The site on this YggU-like protein asks a binder to cover exposed strands where polar and hydrophobic side chains lie side by side. The flanking loops add lysines and open backbone groups, so the chemical problem is to bury nonpolar surface without stranding polar atoms away from water.

Target sequence: MSARALWYVAATKKSAKNILYMHCNVKPGASKNREGITSVNDEAVEICVAAQAREGEANKAVIRVLSEVLDLPKSDLQITQGLKSRNKTVAAVGSWVNSGEEECLKRARECLDKAMENS

Starting design, an 80-residue minibinder: DDDDELEDEALDVFEEIFEKIIEEEPEFSYFVFRISKLIQEEDDMVEVIEEFLEEMEELGLTEKYKDLVERLEELYEELQ

Predicted starting complex, target first:
């Protein structure tokens, strides 16, 4: 388990895509109008989503929030771990994820920080 | 239904294998991304397991994760 909120895996011959990973801690209890990033710390991105009866709706909300915050299409985001857990790993590919590790991590953090300020 | 419990357990095994691949064999991370997407998009867990096991063998990952792959094979047989 990574102890970092964000990390990067560069493309190789065997893996054709650069991937940004985000460790997210997802908390229910917001109305849909108040879904968003509540904090970013060294170990996780804290995300609040509406309380829902179905796990699939929470997962869709996480992808929707991150898609809007990071300016990435939903199809470029995927929960790879924690489908039934509040602690989730989300992978991102494409677009500015391809700008290199340092620039990708910097932009991701800036987008997440900005989302907290505007919520 | 017993199939719901078996599918839940299969998801747990997938996530354990994914965590290990991302940490130990990061060059296969896009494979994890593709299978994770298939898990969420495909209603038939048997088909997901079949595709996963075929690709694990093609990529040469089966022996390294043999215990977890064997558990997934057992779940596959029980879901049949």
């Amino acid at each position: 388990m990574s102890a970092r909120a964000l990390w990067y895996v560069a493309a190789t011959k065997k893996s054709a895509k650069n991937i940004l990973y985000m460790h997210c801690n997802v908390k229910p209890g917001a109305s849909k109008n108040r879904e968003g990033i509540t904090s970013v710390n060294d170990e996780a991105v804290e995300i609040c989503v509406a309380a829902q009866a179905r796990e699939g709706e929470a997962n869709k909300a996480v992808i929707r929030v991150l898609s809007e915050v990071l300016d990435l299409p939903k199809s470029d985001l995927q929960i790879t771990q924690g489908l039934k857990s509040r602690n989730k790993t989300v992978a991102a590919v494409g677009s500015w994820v391809n700008s290199g590790e340092e620039e990708c991590l910097k932009r991701a953090r800036e987008c997440l920080d900005k989302a907290m300020e505007n919520s | 239904d017993d199939d719901d419990e078996l599918e839940d357990e299969a998801l747990d095994v997938f996530e354990e294998i994914f965590e290990k691949i991302i940490e130990e064999e990061p060059e296969f991370s896009y494979f994890v991304f593709r299978i994770s997407k298939l898990i969420q998009e495909e209603d038939d867990m048997v088909e997901v397991i079949e595709e996963f096991l075929e690709e694990m063998e093609e990529l040469g990952l089966t022996e390294k994760y043999k215990d977890l792959v064997e558990r997934l094979e057992e779940l596959y047989e029980e879901l049949q």

All structures here are predictions, and every verdict on binding is computed from them rather than measured.

At the start, the binder's first helix sets Asp8 and Leu11 against target Lys84, Glu15 along target Gln81 to Leu83, and Ile22 on target Tyr21. The following loop meets target Lys14 and Ser15. The second helix crosses the strands, with Phe33 resting on target Asp76, Leu77, Gln78, Ala91 and Val93. All edits are to the binder.

## Step 1: Phe28→Tyr

With Phe28→Tyr, in the loop after the first helix, the design is about as likely to bind as the start, by the model. Both rings lie against target Lys14. The new hydroxyl adds a hydrogen bond to it, perhaps only replacing one made with water. Phe28 stays.

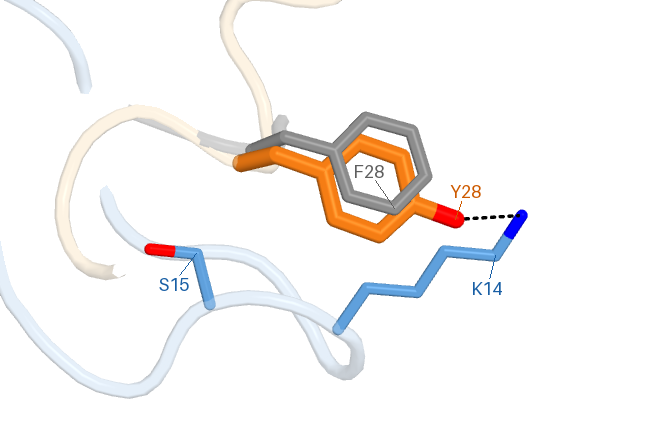
Phe28→Tyr beside target Lys14 and Ser15, with the old side chain gray, the new one orange and target residues blue. Here and below, any dashes link polar atoms that lie close in one sampled model; the text follows the consensus of the predictions, so the two can differ.

## Step 2: Ser29→Ala and Gln40→Asn

Ser29→Ala and Gln40→Asn, both in the second helix, leave the modelled likelihood of binding about level. Ser29 rests on target Tyr21, which alanine only grazes. Asn40 gives up glutamine's hydrogen bond to target Gln78 and its contact with target Leu83. The pair is not adopted.

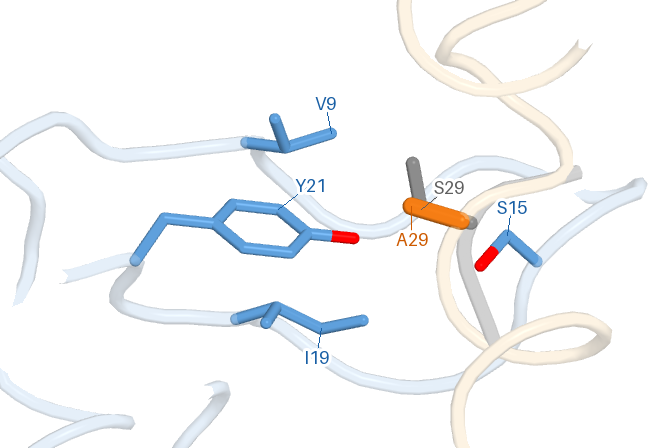
Ser29→Ala among target Val9, Ser15, Ile19 and Tyr21.

## Step 3: Ser36→Leu

Ser36→Leu, in the second helix, makes binding less likely by the model and is dropped. Serine fits against target Gln78 and Thr80, with a backbone hydrogen bond to the former. The leucine variant cannot be placed reliably, so crowding against the strand is only an inference.

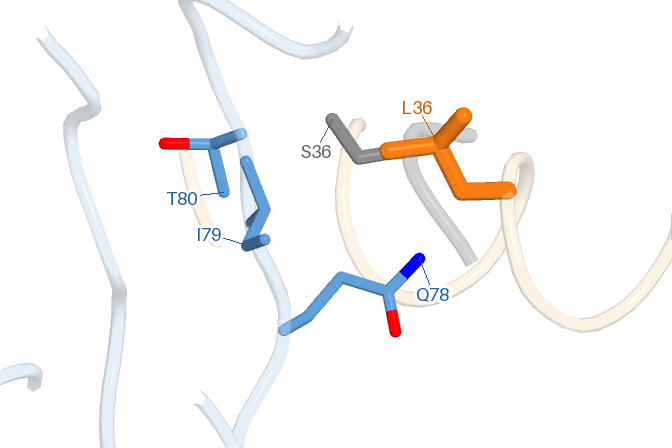
Ser36→Leu facing target Gln78, Ile79 and Thr80.

## Step 4: Pro26→Ile and Tyr30→Trp

Pro26→Ile in the loop and Tyr30→Trp in the second helix give a design the model finds less likely to bind. Beforehand, Pro26 skims target Val9, while Tyr30 lies on target Ser15 and Lys17, with a backbone hydrogen bond to the serine. The new arrangement is uncertain. A looser loop or an oversized ring could be responsible, and neither edit is kept.

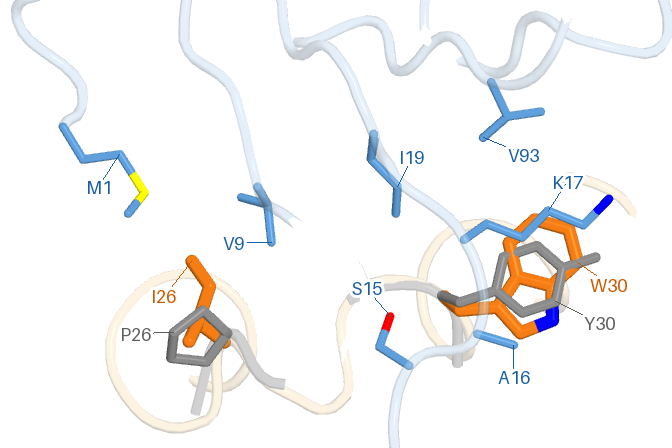
Pro26→Ile and Tyr30→Trp near target Val9, Ser15, Lys17 and Ile19.

## Step 5: Glu19→Lys

After Glu19→Lys, in the first helix, the design is more likely to bind, by the model, and becomes the best design so far. Glutamate leans on target Gln81, whereas lysine hardly reaches it, so packing does not explain the gain. A positive charge may ease repulsion within this very acidic helix.

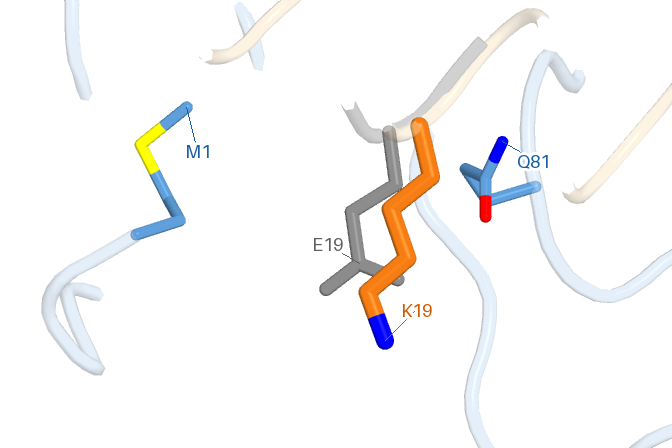
Glu19→Lys with target Met1 and Gln81.

## Step 6: Gln40→Asn

Gln40→Asn, now made alone, raises the predicted likelihood of binding and is carried forward. The shorter amide loses the hydrogen bond to target Gln78 and the contact with target Leu83. Binder Ser36 and Lys37 also lose hydrogen bonds, leaving the gain unexplained by contacts. Step 2 differed at both positions 19 and 29, so its flat result cannot be pinned on Ala29.

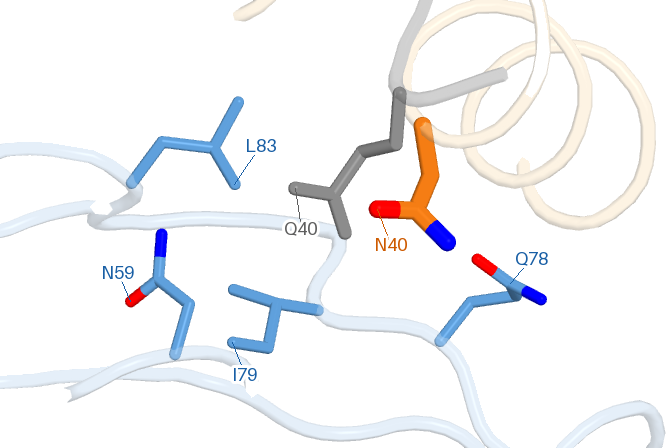
Gln40→Asn near target Asn59, Gln78, Ile79 and Leu83.

## Step 7: Tyr30→His

Tyr30→His leaves the binder far less likely to bind than the best design so far, by the model. Tyrosine covers target Ser15 and Lys17, while the histidine variant has no dependable placement. The smaller, more polar ring may cover that loop poorly. Tyr30 remains.

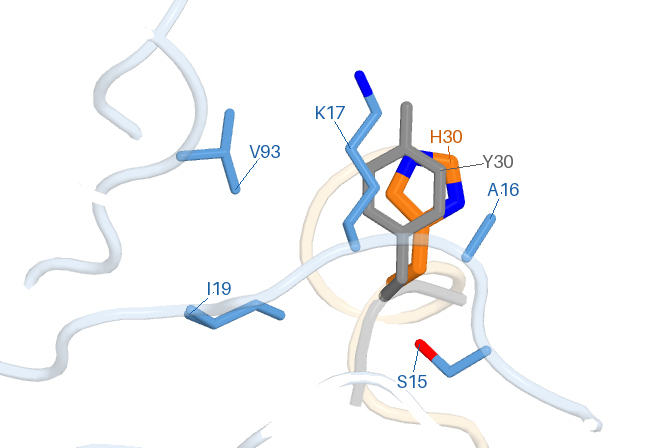
Tyr30→His beside target Ser15, Ala16, Lys17 and Ile19.

## Step 8: Lys19→Asp

With Lys19→Asp, predicted binding becomes far less likely, so lysine stays. Lys19 only brushes target Gln81, and no trustworthy structure emerges for aspartate. Both acids trail lysine here, which fits a charge effect, and aspartate's low helix propensity may add to the cost.

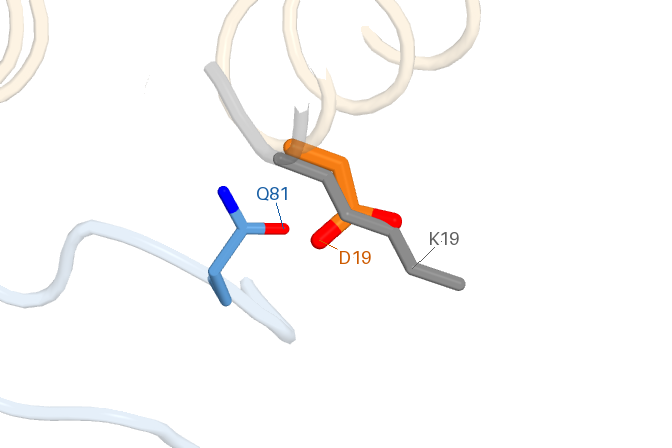
Lys19→Asp opposite target Gln81.

## Step 9: Phe33→Tyr and Ser36→Ala

Phe33→Tyr and Ser36→Ala, in the second helix, together lower the modelled chance of binding and are set aside. Tyrosine adds hydrogen bonds to the backbone of target Ser75 and Asp76 but loses phenylalanine's contact with target Leu77. Ala36 settles on target Thr80, which serine by now only grazes. The hydroxyl may pull the ring off its hydrophobic seat, though neither edit is isolated.

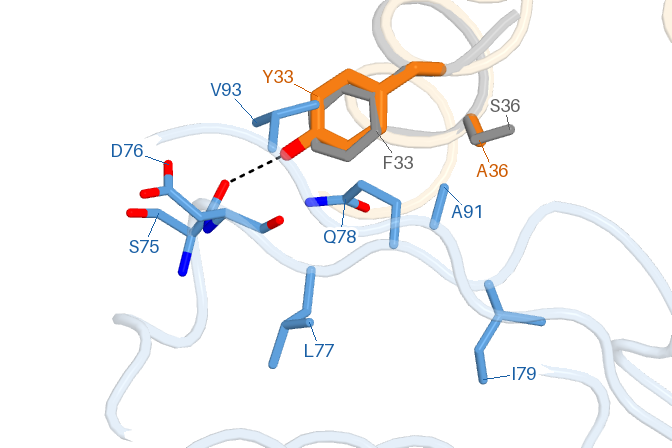
Phe33→Tyr and Ser36→Ala over target Ser75 to Ile79, Ala91 and Val93.

## Step 10: Phe18→Gln and Phe33→Leu

Combining Phe18→Gln in the first helix with Phe33→Leu makes the design far less likely to bind, by the model. Phe18 lies at the fringe of target Thr80 and Gln81, whereas Phe33 spans the patch around target Leu77 and Ala91. The new contacts cannot be read with confidence. Leucine may underfill that patch, or glutamine may disturb the binder's own packing. Both phenylalanines stay.

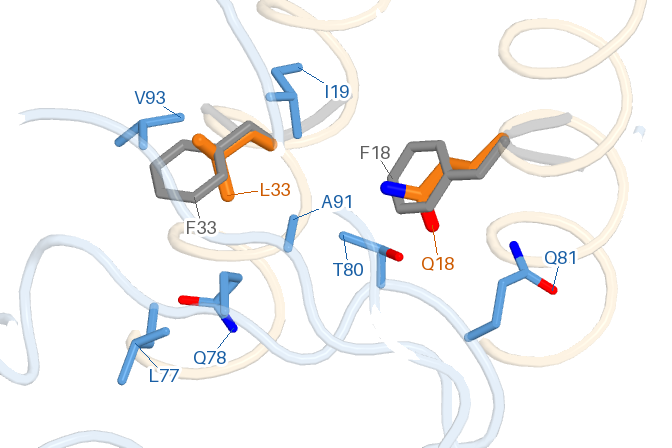
Phe18→Gln and Phe33→Leu with target Leu77, Gln78, Thr80, Gln81, Ala91 and Val93.

## Step 11: Phe28→Tyr and Phe33→Tyr

Phe28→Tyr with Phe33→Tyr is less likely to bind, according to the model, and is not kept. Tyr28 again hydrogen-bonds to target Lys14, and Tyr33 again trades contact with target Leu77 for bonds to the nearby backbone. Since Tyr28 alone was neutral in the starting design, suspicion falls on Tyr33. Extra hydrogen bonds need not repay lost nonpolar packing.

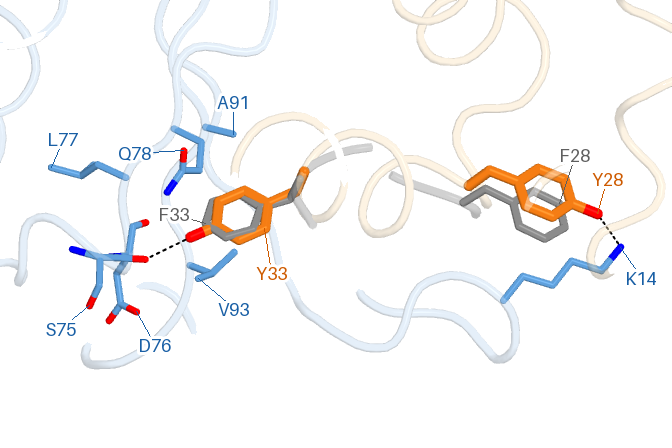
Phe28→Tyr and Phe33→Tyr with target Lys14, Ser75 to Gln78, Ala91 and Val93.

## Step 12: Ile22→Phe and Ser36→Met

Ile22→Phe in the first helix and Ser36→Met in the second make binding far less likely in the model. Phe22 keeps isoleucine's contact with target Tyr21 and adds target Trp7. Met36 presses on target Thr80 and Leu83, where serine made little contact, while binder Glu15 stops packing against target Gln81. The added bulk may prop the helices out of position, but either edit could be responsible. Both are discarded.

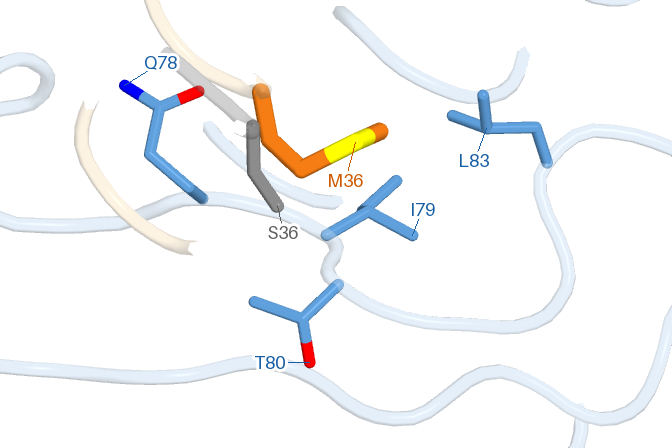
Ser36→Met against target Gln78, Ile79, Thr80 and Leu83.

## Step 13: Glu25→Ala and Ser36→Ala

Glu25→Ala in the loop, paired with Ser36→Ala, yields a design more likely to bind, by the model, and both enter the best design so far. Position 25 has no lasting target contact in either form, and Ala36, like serine, just skims target Gln78 to Thr80. Elsewhere, binder Tyr30 gains target Ile19 and binder Glu27 loses target Thr12. Removing an acid or stabilizing the second helix could each help, so the credit cannot be assigned.

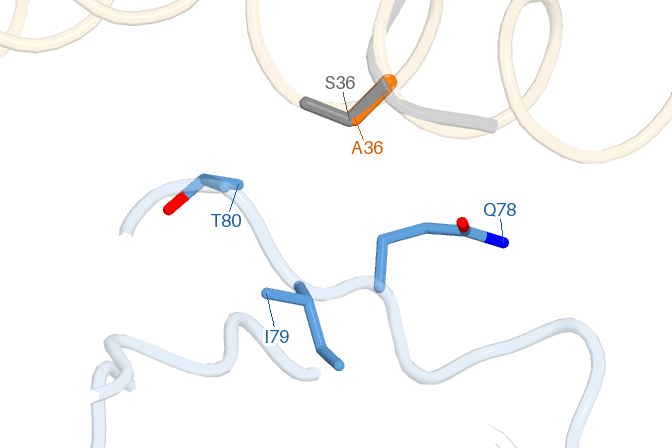
Ser36→Ala facing target Gln78, Ile79 and Thr80.

## Step 14: Asp12→Glu

Asp12→Glu, in the first helix, makes predicted binding neither clearly more nor less likely, and Asp12 stays. Its salt bridge to target Lys84 disappears with the longer acid, while binder Asp8 comes against that lysine. The neighbor may compensate, or the bridge may be worth little.

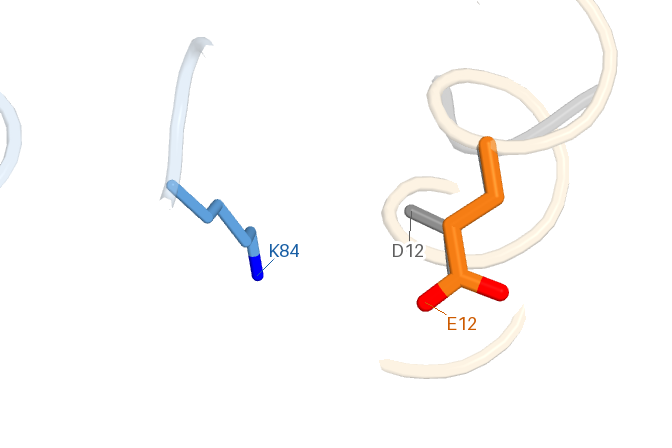
Asp12→Glu beside target Lys84.

## Step 15: Glu73→Lys and Tyr76→Leu

With Glu73→Lys and Tyr76→Leu in the fourth helix, the model judges binding more likely, and both are carried forward. Neither position holds a target contact before or after, although binder Ser29 now meets target Ile19. The benefit is presumably indirect, through charge balance or helix packing, and could come from either edit.

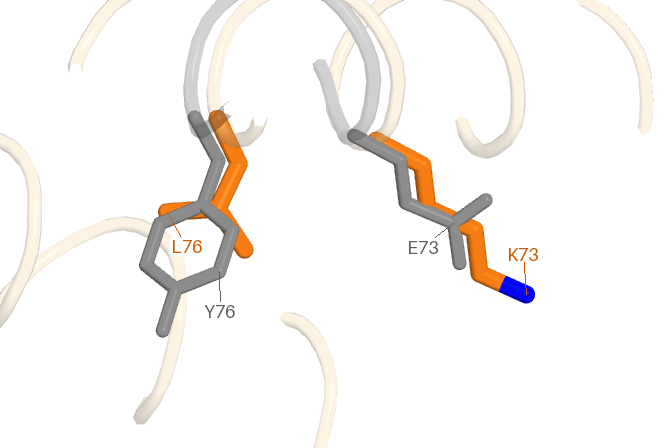
Glu73→Lys and Tyr76→Leu, with no target residue near enough to draw.

## Step 16: Leu11→Ile and Ile22→Thr

Leu11→Ile and Ile22→Thr, in the first helix, leave the design about as likely to bind as the best design so far, by the model. Leu11 by now has no stable target contact, and isoleucine merely brushes target Leu83. Thr22 preserves the contact with target Tyr21, perhaps because it shares isoleucine's branched shape. Small packing gains elsewhere accompany a lost hydrogen bond between binder Glu15 and target Gln81. Neither edit is retained.

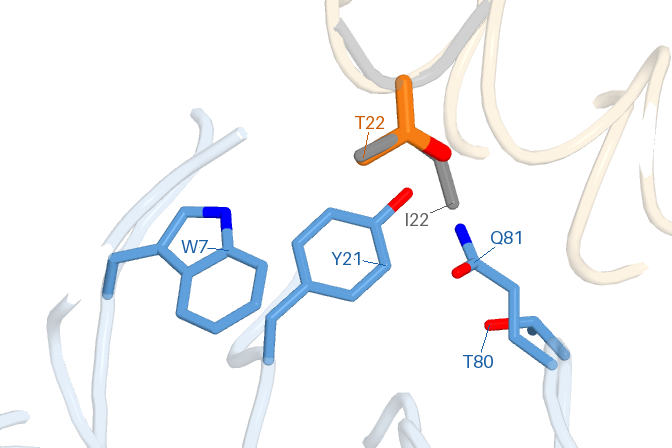
Ile22→Thr near target Trp7, Tyr21, Thr80 and Gln81.

## Step 17: Asp3→Ile and Leu11→Ile

Asp3→Ile with Leu11→Ile reduces the computed likelihood of binding, and both are dropped. Position 3 makes no regular target contact either way, while Ile11 gains one with target Leu83, so contacts do not explain the decline. As Ile11 was tolerated in step 16, losing an acid that suits the helix's amino end is a plausible, unproven cause.

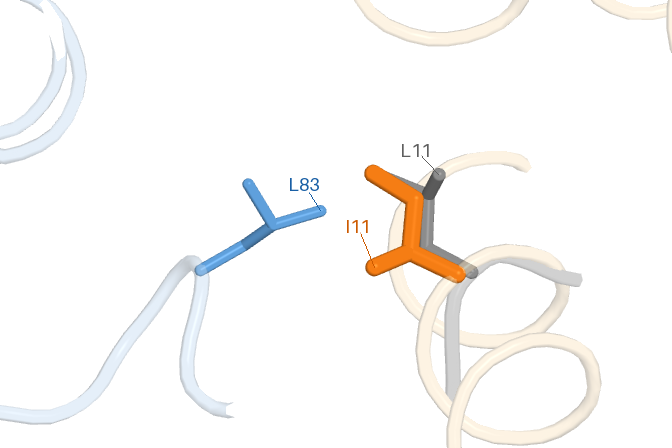
Leu11→Ile beside target Leu83.

## Step 18: Asp43→Ala

Asp43→Ala, in the loop after the second helix, makes the design far less likely to bind, by the model, and Asp43 stays. Neither side chain engages the target consistently. Yet binder Pro26 loses target Val9, and binder Ser29 and Tyr30 lose target Ile19, while binder Asn40 gains a hydrogen bond to target Gln78. The aspartate may organize a turn that sets the angle of the second helix.

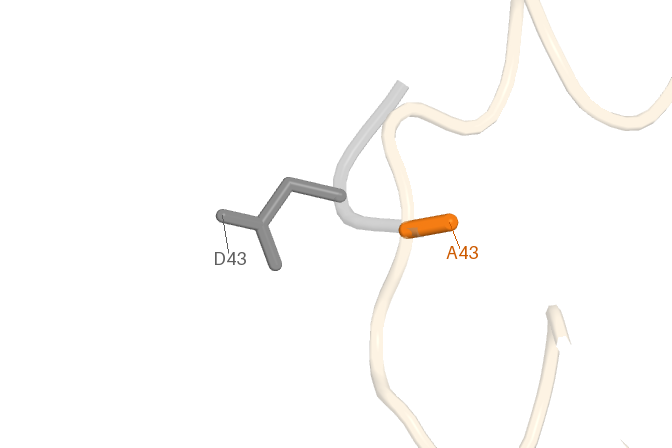
Asp43→Ala, with no target residue close enough to show.

## The resulting design

The best design overall comes from step 15 and is far more likely to bind than the start, by the model, with a confidently predicted interface. It carries Glu19→Lys, Glu25→Ala, Ser36→Ala, Gln40→Asn, Glu73→Lys and Tyr76→Leu.

Final sequence: DDDDELEDEALDVFEEIFKKIIEEAPEFSYFVFRIAKLINEEDDMVEVIEEFLEEMEELGLTEKYKDLVERLKELLEELQ

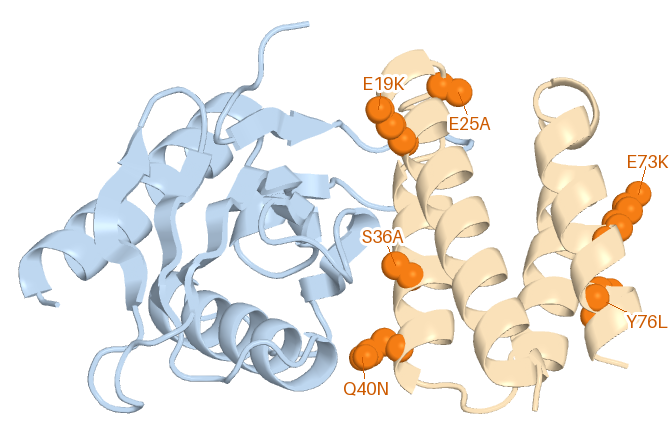
The final complex, with the target pale blue, the binder pale orange and side chains that differ from the start as orange spheres.

The predictions favor a binder with phenylalanine at 33, over target Leu77, Ala91 and Val93, and tyrosine at 30, along target Ser15 to Lys17 and Ile19. Around these, binder Ile22 and Ser29 meet target Tyr21, and binder Val32 covers target Thr80. On one flank, binder Glu27 and Phe28 lie against target Lys14. On the other, binder Glu15 hydrogen-bonds to the backbone of target Gly82 and Leu83. Positions 15, 27 and 32 were never varied, so their importance rests on the modelled contacts alone.

Among the binder's supporting positions, the predictions favor a small residue at 36, asparagine at 40, lysine at 19 and aspartate at 43. They disfavor histidine at 30, an acid at 19 and bulk at 36, and every design that replaced Phe33 fared worse, though always alongside another edit. Added hydrogen bonds are a poor guide here: the predicted gains come from keeping the aromatic contacts while trimming nearby side chains and making the binder less acidic.